Scientist: What is the target, and where does the binder sit?

Colleague: It is a DUF3127 domain-containing protein from Phocaeicola salanitronis, possibly just one domain of it. The binder, a nanobody, is modelled against a patch of strands and neighbouring loops. Nothing here is measured: the structures are computed, and every outcome is a model's judgement of the interface.

Scientist: Both chains are numbered sequentially, with no antibody scheme.

The target is: MKAFLKIERCGEVFSVRSEKAEQGTISKRVVTLSDWCGRYPDRYVAVMLGAVAEADIHPEDIIYGELRFQTHDHNEQTYQDITLVNFVKLGNEEN

The starting nanobody is: QVQLVESGGGLVQPGGSLRLSCAASGIISDVYLMGWYRQAPGKQRELVARSITEELPEYADSVKGRFTISRDNDKSTVYLQMNSLKPEDTAVYYCNIIEIYLGQGYSKDSWGQGTQVTVSS

Modelled complex:
Amino acid sequence: MKAFLKIERCGEVFSVRSEKAEQGTISKRVVTLSDWCGRYPDRYVAVMLGAVAEADIHPEDIIYGELRFQTHDHNEQTYQDITLVNFVKLGNEEN
Amino acid sequence: QVQLVESGGGLVQPGGSLRLSCAASGIISDVYLMGWYRQAPGKQRELVARSITEELPEYADSVKGRFTISRDNDKSTVYLQMNSLKPEDTAVYYCNIIEIYLGQGYSKDSWGQGTQVTVSS
């Protein structure tokens, strides 16, 4: 899903263990996003991984972002995973 | 290169109406926003209205209820319907487009040449 989103909250960047990462760890960050649509915008808690997690973002920034929705099962429960895979901050011109 | 052509400006009496049009050509991006800014003499350019999505336009407080932004995607054209015009609405009105390049990680702003709107008795 690709949408215009507002960044509501930015968590701190931290490292997590990843067997698929070249260095055994990957950066992670939790963000709260709102859909910039309608009277009652949808809100998302999403994770950012790797270089995306380290990007310079702040509350109230407006982005055009790609959200990936997946599920995983654990102990017979199904959990929703939301990842902000990629984004552009408005006004961020090519270097 | 995107080119923006504004039209519909002119001289009007207080309480009158004007409709601005802005036609864009040469758009490469599949995702873009269009909007209107204005600049009065001796003031900074300010946002008037922006079409972010088809559901939610953004307006400056000073124009809410009087101005309406709309869009014709088939013609790559944005309109600004300006009703109940006041002398303080006198300015050069600029069309703006922001192209989004998600794969490349940047956006690009383009501006029209501007169209004069003058509201006086």

How does it meet the target?

Colleague: Through all three binding loops. In CDR1, Val31 and Leu33 rest on the target's Phe4. In CDR2, Ile52 and Leu56 touch its Trp36. CDR3 reaches the strands around its Tyr64 and the loop from Leu90 to Glu94. Each mutant is built from the running best and compared with it.

Scientist: What comes of L56D/S107V, in CDR2 and CDR3?

Colleague: A predicted gain, so this becomes the running best. Ser107 hydrogen-bonds to the target's Gly91 backbone. Valine gives that up, but packs against Val88, Leu90, Gly91 and Asn92 and keeps the backbone bond to Asn92. Asp56 touches the target's Gly38 instead of Trp36 and Cys37, while the binder's Leu33 and Arg50 pick up Trp36. Valine plausibly suits its greasy neighbours, though the two changes can't be separated.

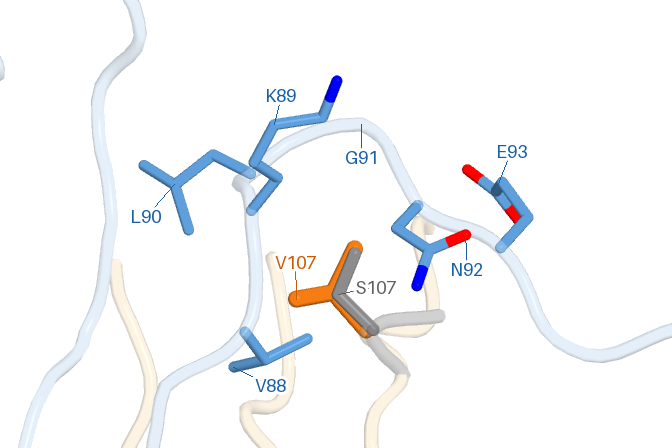
S107V beside target Val88, Leu90, Gly91 and Asn92, with the old side chain gray, the new one orange and target residues blue. The close-ups each come from a single predicted structure, whose polar contacts are dashed; the text goes by what most predictions agree on, which may be fewer bonds.

Scientist: And L102I/G105K, both in CDR3?

Colleague: It underperforms in silico, in a different pose. Leu102 lies against the target's Lys2, Tyr64, Asn86 and Phe87, whereas isoleucine ends up by Trp36, Ile62, Gly91 and Glu93. Gly105 bonds through its backbone to the target's Asn92; lysine instead touches Trp36 and brings a positive charge near Lys6. Either change could be responsible.

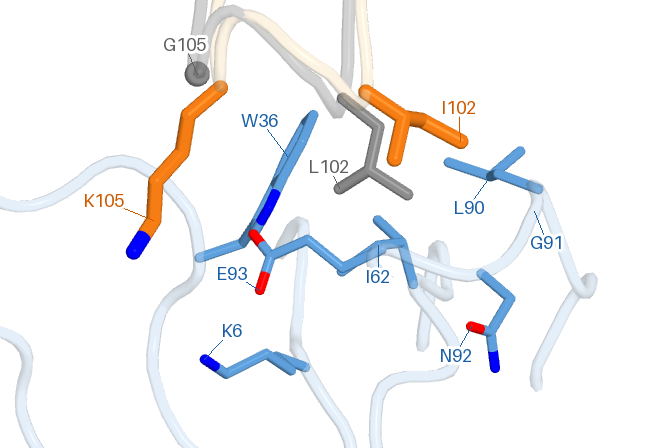
L102I/G105K near target Lys6, Trp36 and Ile62, with the old binder laid onto the new pose.

Scientist: What about L33I/I100V, in CDR1 and CDR3?

Colleague: The pair is predicted to be harmless but no better, so it isn't kept. Residue 33 still touches the target's Phe4 and Trp36, and residue 100 its Phe4 and Tyr64. These aromatic rings seem to accept similar aliphatic partners.

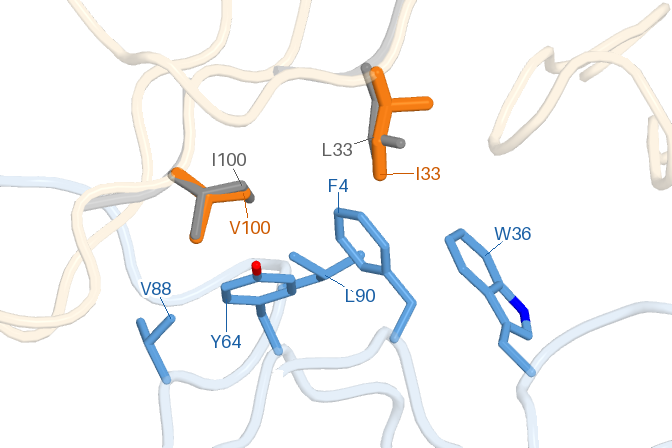
L33I/I100V against target Phe4, Trp36 and Tyr64.

Scientist: Suppose the only change is L102V.

Colleague: That is a large predicted loss, with no reliable placement of the binder. Valine is shorter and branches next to the backbone, so it probably can't span the target's Lys2, Tyr64, Asn86 and Phe87 as leucine does.

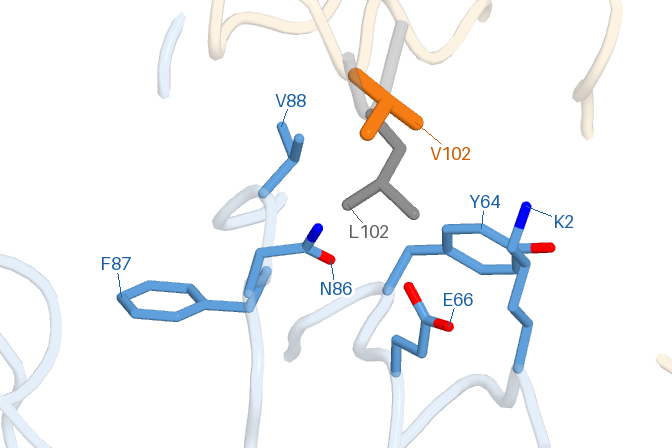
L102V with target Lys2, Tyr64, Asn86 and Phe87.

Scientist: How does D109E, in CDR3, fare?

Colleague: It is expected to be a stronger binder and becomes the running best. Asp109 presses against the target's Glu93, acid against acid. Glutamate remains nearby but no longer packs on it. The binder's Val107 trades packing on Gly91 and Asn92 for Glu93, and adds a backbone bond to Glu94. The longer side chain may ease an awkward contact, although the like charges stay close.

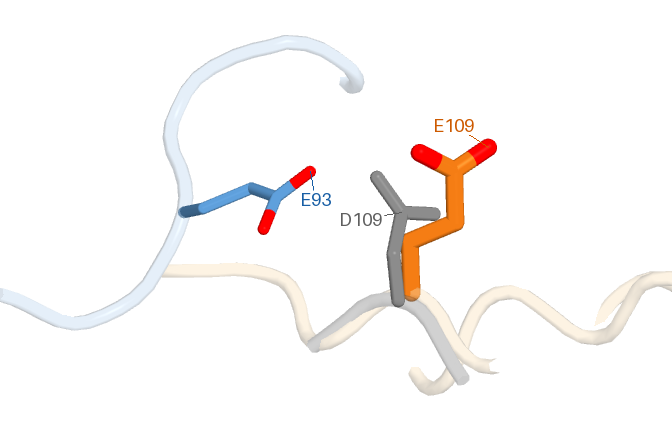
D109E beside target Glu93.

Scientist: What does I100F do?

Colleague: It is predicted to be very harmful. Ile100 fits against the target's Phe4 and Tyr64, and with phenylalanine the model finds no convincing complex. Since valine is tolerated here, the ring is probably too bulky.

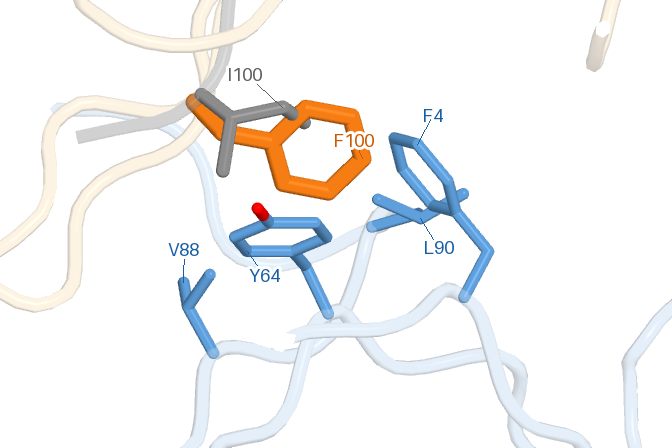
I100F laid onto the earlier pose, near target Phe4 and Tyr64.

Scientist: And R50Y/I52V, in CDR2?

Colleague: A predicted loss. Tyr50 keeps arginine's contact with the target's Trp36 and adds Cys37, which the binder's Glu58 now touches too. Val52, like isoleucine, meets Phe4, Trp36 and Cys37. The contacts don't explain the decline.

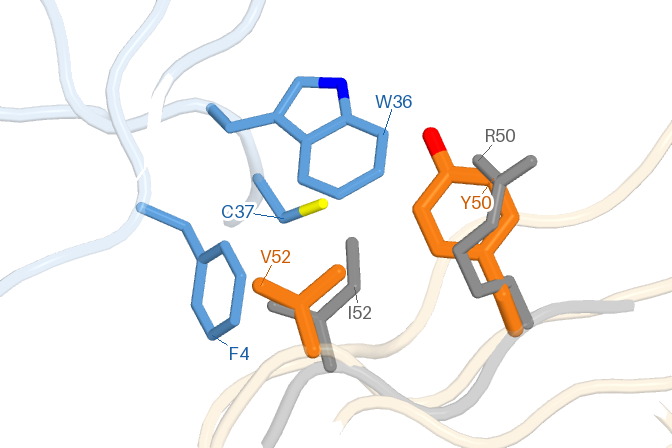
R50Y/I52V against target Phe4, Trp36 and Cys37.

Scientist: What happens with L33R/L102R?

Colleague: This mutant underperforms badly in silico and has no trustworthy pose. Leu33 normally covers the target's Phe4 and Trp36, and Leu102 sits by its Tyr64 and Lys2. Charged side chains probably suit those spots poorly, especially beside a lysine, but neither change is isolated.

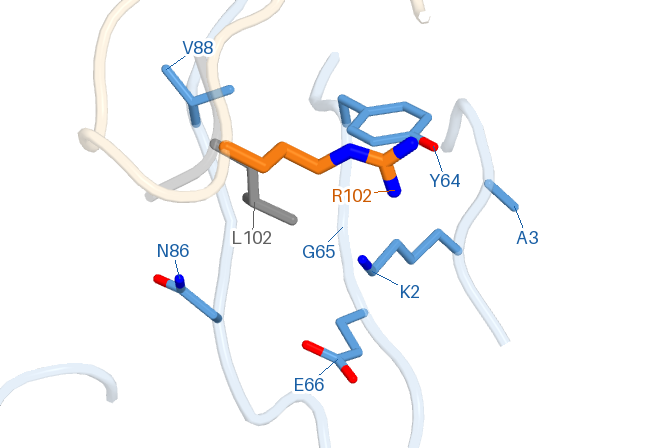
L102R laid onto the earlier pose, near target Lys2, Tyr64 and Asn86.

Scientist: How about R50V/Y106Q, in CDR2 and CDR3?

Colleague: It is expected to be a much weaker binder, and the pose shifts. Val50 loses arginine's contact with the target's Trp36. Tyr106 rests on the target's Glu94, whereas glutamine only grazes Val88. The binder's Gly105 and Val107 also lose their backbone bonds to Asn92, so one or both changes appear to loosen CDR3 from that loop.

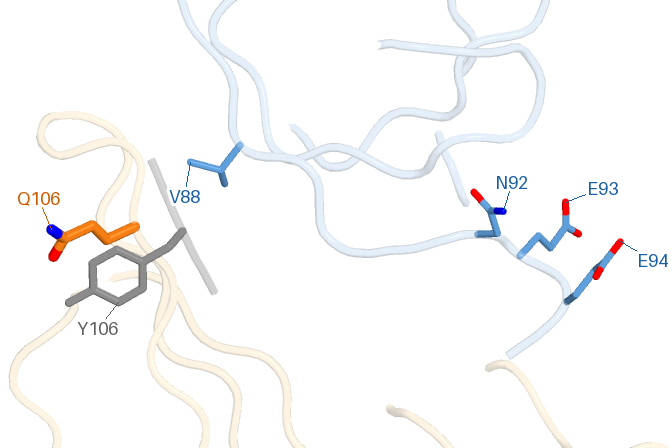
Y106Q with target Val88, Asn92 and Glu94.

Scientist: And L33Y/L102T?

Colleague: The predicted loss is large, and no dependable complex emerges. Tyrosine may crowd the target's Phe4 and Trp36, while threonine offers less hydrophobic surface than leucine to its Tyr64 and Phe87. This pair can't apportion the blame.

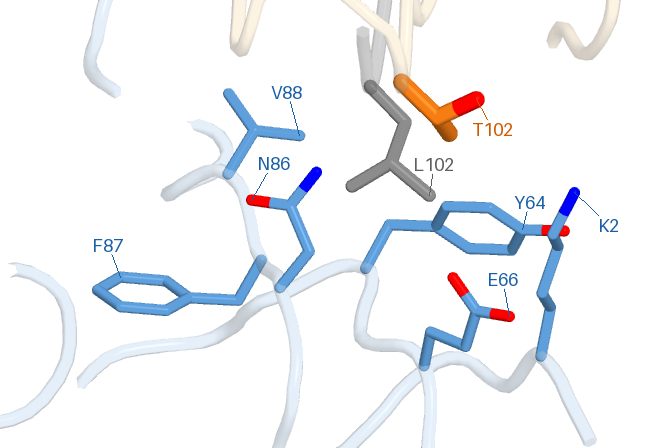
L102T laid onto the earlier pose, near target Lys2, Tyr64 and Phe87.

Scientist: What about P57S/Y101F, in CDR2 and CDR3?

Colleague: It outperforms the running best in silico and takes its place. Neither position touches the target consistently, before or after, and the binder's Asp56 loses its contact with Gly38. Contacts don't account for the gain. Replacing a rigid proline or removing a hydroxyl might alter how the loops settle, but that is a guess.

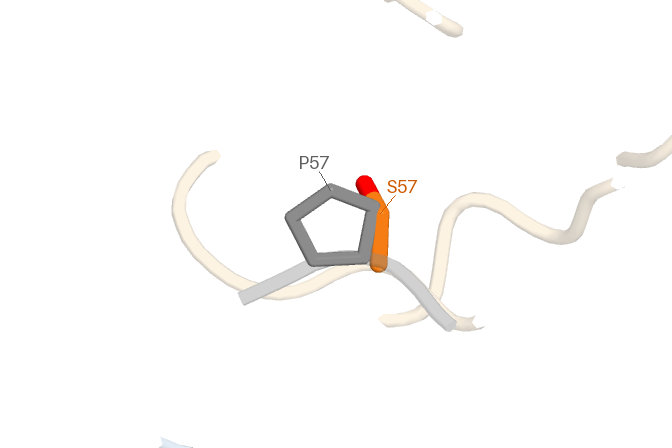
P57S, with no target residue close enough to be drawn.

Scientist: How does I100F/G103E, in CDR3, turn out?

Colleague: It is predicted to be very harmful, leaving the binder's position uncertain. Gly103 has no lasting target contact, while Ile100 sits on the target's Phe4 and Tyr64. I100F alone already gives a large loss, so we learn little about the glutamate.

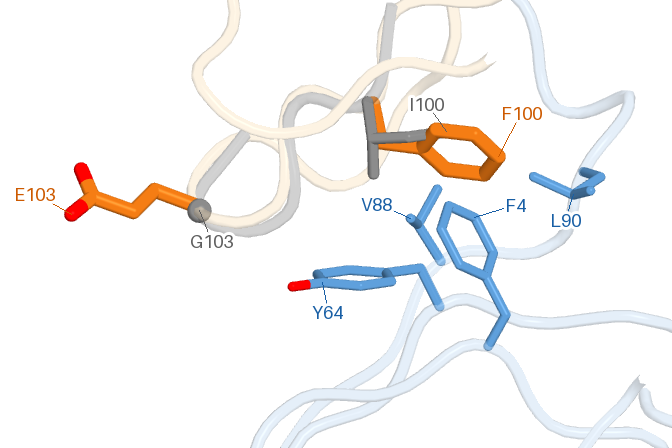
I100F/G103E laid onto the earlier pose, near target Phe4 and Tyr64.

Scientist: And V31W, in CDR1?

Colleague: Another large predicted loss, without a credible pose. Val31 shares the target's Phe4 and Tyr64 with the binder's Ile100, and there is probably no room for tryptophan's double ring.

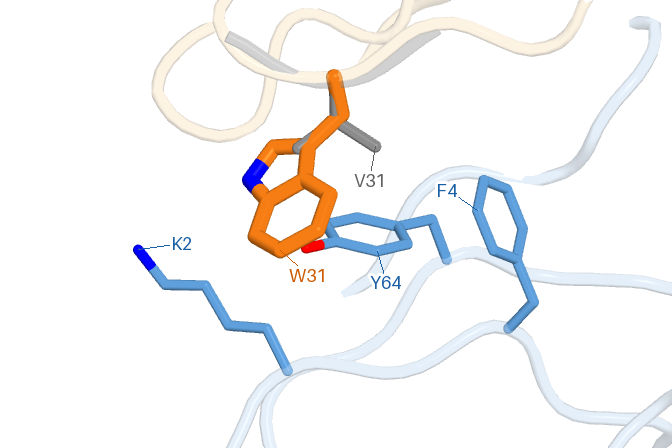
V31W laid onto the earlier pose, near target Lys2, Phe4 and Tyr64.

Scientist: What comes of L33I/V107Y?

Colleague: It is expected to be a far weaker binder. Ile33 keeps the target's Phe4 and Trp36. Tyr107 still touches Val88 and Leu90 and bonds to Gly91, but valine's backbone bonds to Asn92 and Glu94 are gone. The binder's Gly105 and Tyr106 also let go of that loop. L33I is tolerated alongside I100V, so the tyrosine is the likelier cause.

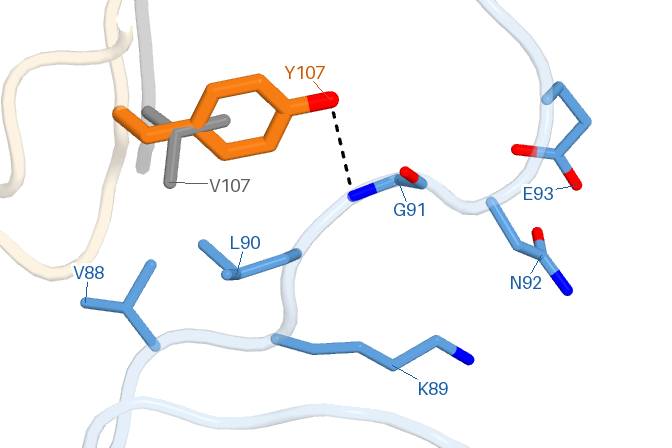
V107Y beside target Val88, Leu90, Gly91 and Asn92.

Scientist: What about L102T by itself?

Colleague: It underperforms heavily in silico. Threonine keeps the target's Tyr64 and touches Val88, but drops Lys2, Asn86 and Phe87, and the binder's Val107 loses Val88. Threonine is shaped like valine, so both results suggest that leucine's reach matters.

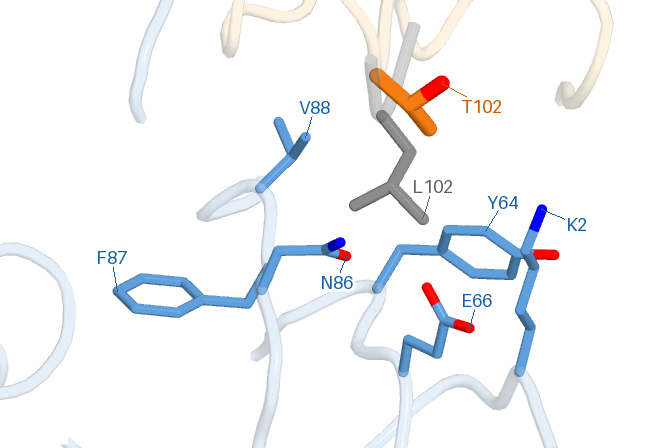
L102T with target Lys2, Tyr64, Asn86, Phe87 and Val88.

Scientist: And L33Y/Y106F?

Colleague: The predicted loss is severe, with no well-defined complex. Phe106 removes just a hydroxyl from the ring lying on the target's Glu94, while Tyr33 adds bulk against its Phe4 and Trp36. Crowding at 33 is plausible, but L33Y never appears alone.

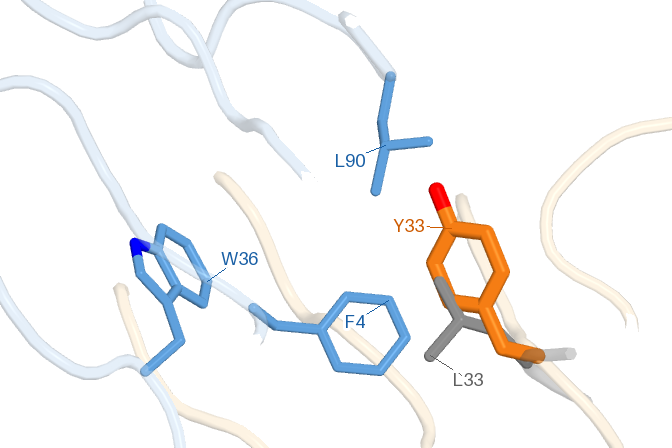
L33Y with target Phe4, Trp36 and Leu90.

Scientist: How does L102R/G105L fare?

Colleague: It is predicted to be very harmful, and the binder again can't be placed reliably. Arginine would put a positive charge near the target's Lys2. Leucine replaces a glycine whose flexibility may enable the backbone bond to the target's Asn92. Either could be at fault.

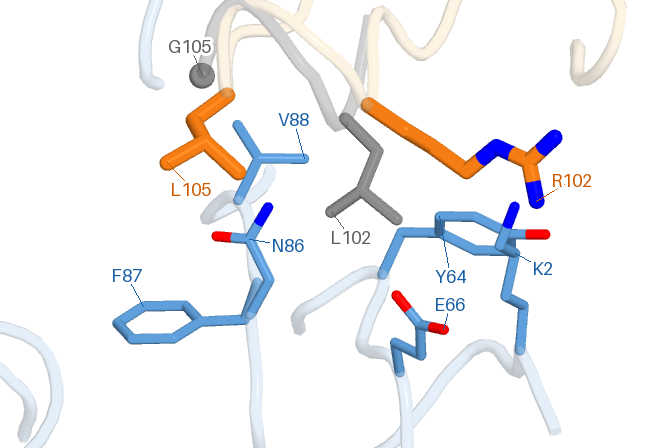
L102R/G105L laid onto the earlier pose, near target Lys2, Tyr64 and Asn86.

Scientist: Which design is best overall?

Colleague: The one carrying L56D/P57S/Y101F/S107V/D109E. It far outperforms the start in silico, though its predicted interface is only moderately confident.

Its sequence is: QVQLVESGGGLVQPGGSLRLSCAASGIISDVYLMGWYRQAPGKQRELVARSITEEDSEYADSVKGRFTISRDNDKSTVYLQMNSLKPEDTAVYYCNIIEIFLGQGYVKESWGQGTQVTVSS

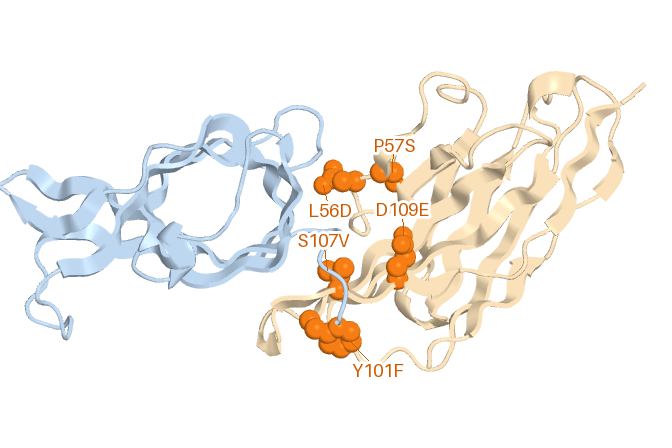
The final complex, with the target pale blue, the binder pale orange and side chains that differ from the start as orange spheres.

Scientist: So what does this target want from a binder?

Colleague: The predictions favor modest aliphatic side chains at binder positions 31, 33, 52 and 100, covering the target's Phe4, Trp36 and Tyr64, with Arg50 kept beside Trp36. They favor leucine at 102, reaching Lys2, Tyr64, Asn86 and Phe87; every mutant replacing it does worse. Along the target's Leu90 to Glu94 loop, they favor Gly105, Tyr106 and a compact Val107 that preserve the backbone bonds, with glutamate over aspartate at 109.

They disfavor large rings at 31 and 100 and short branched residues at 102. On the evidence of paired changes only, they also disfavor tyrosine at 33 or 107, arginine at 33 or 102, and changes that pull CDR3 away from the target's Asn92.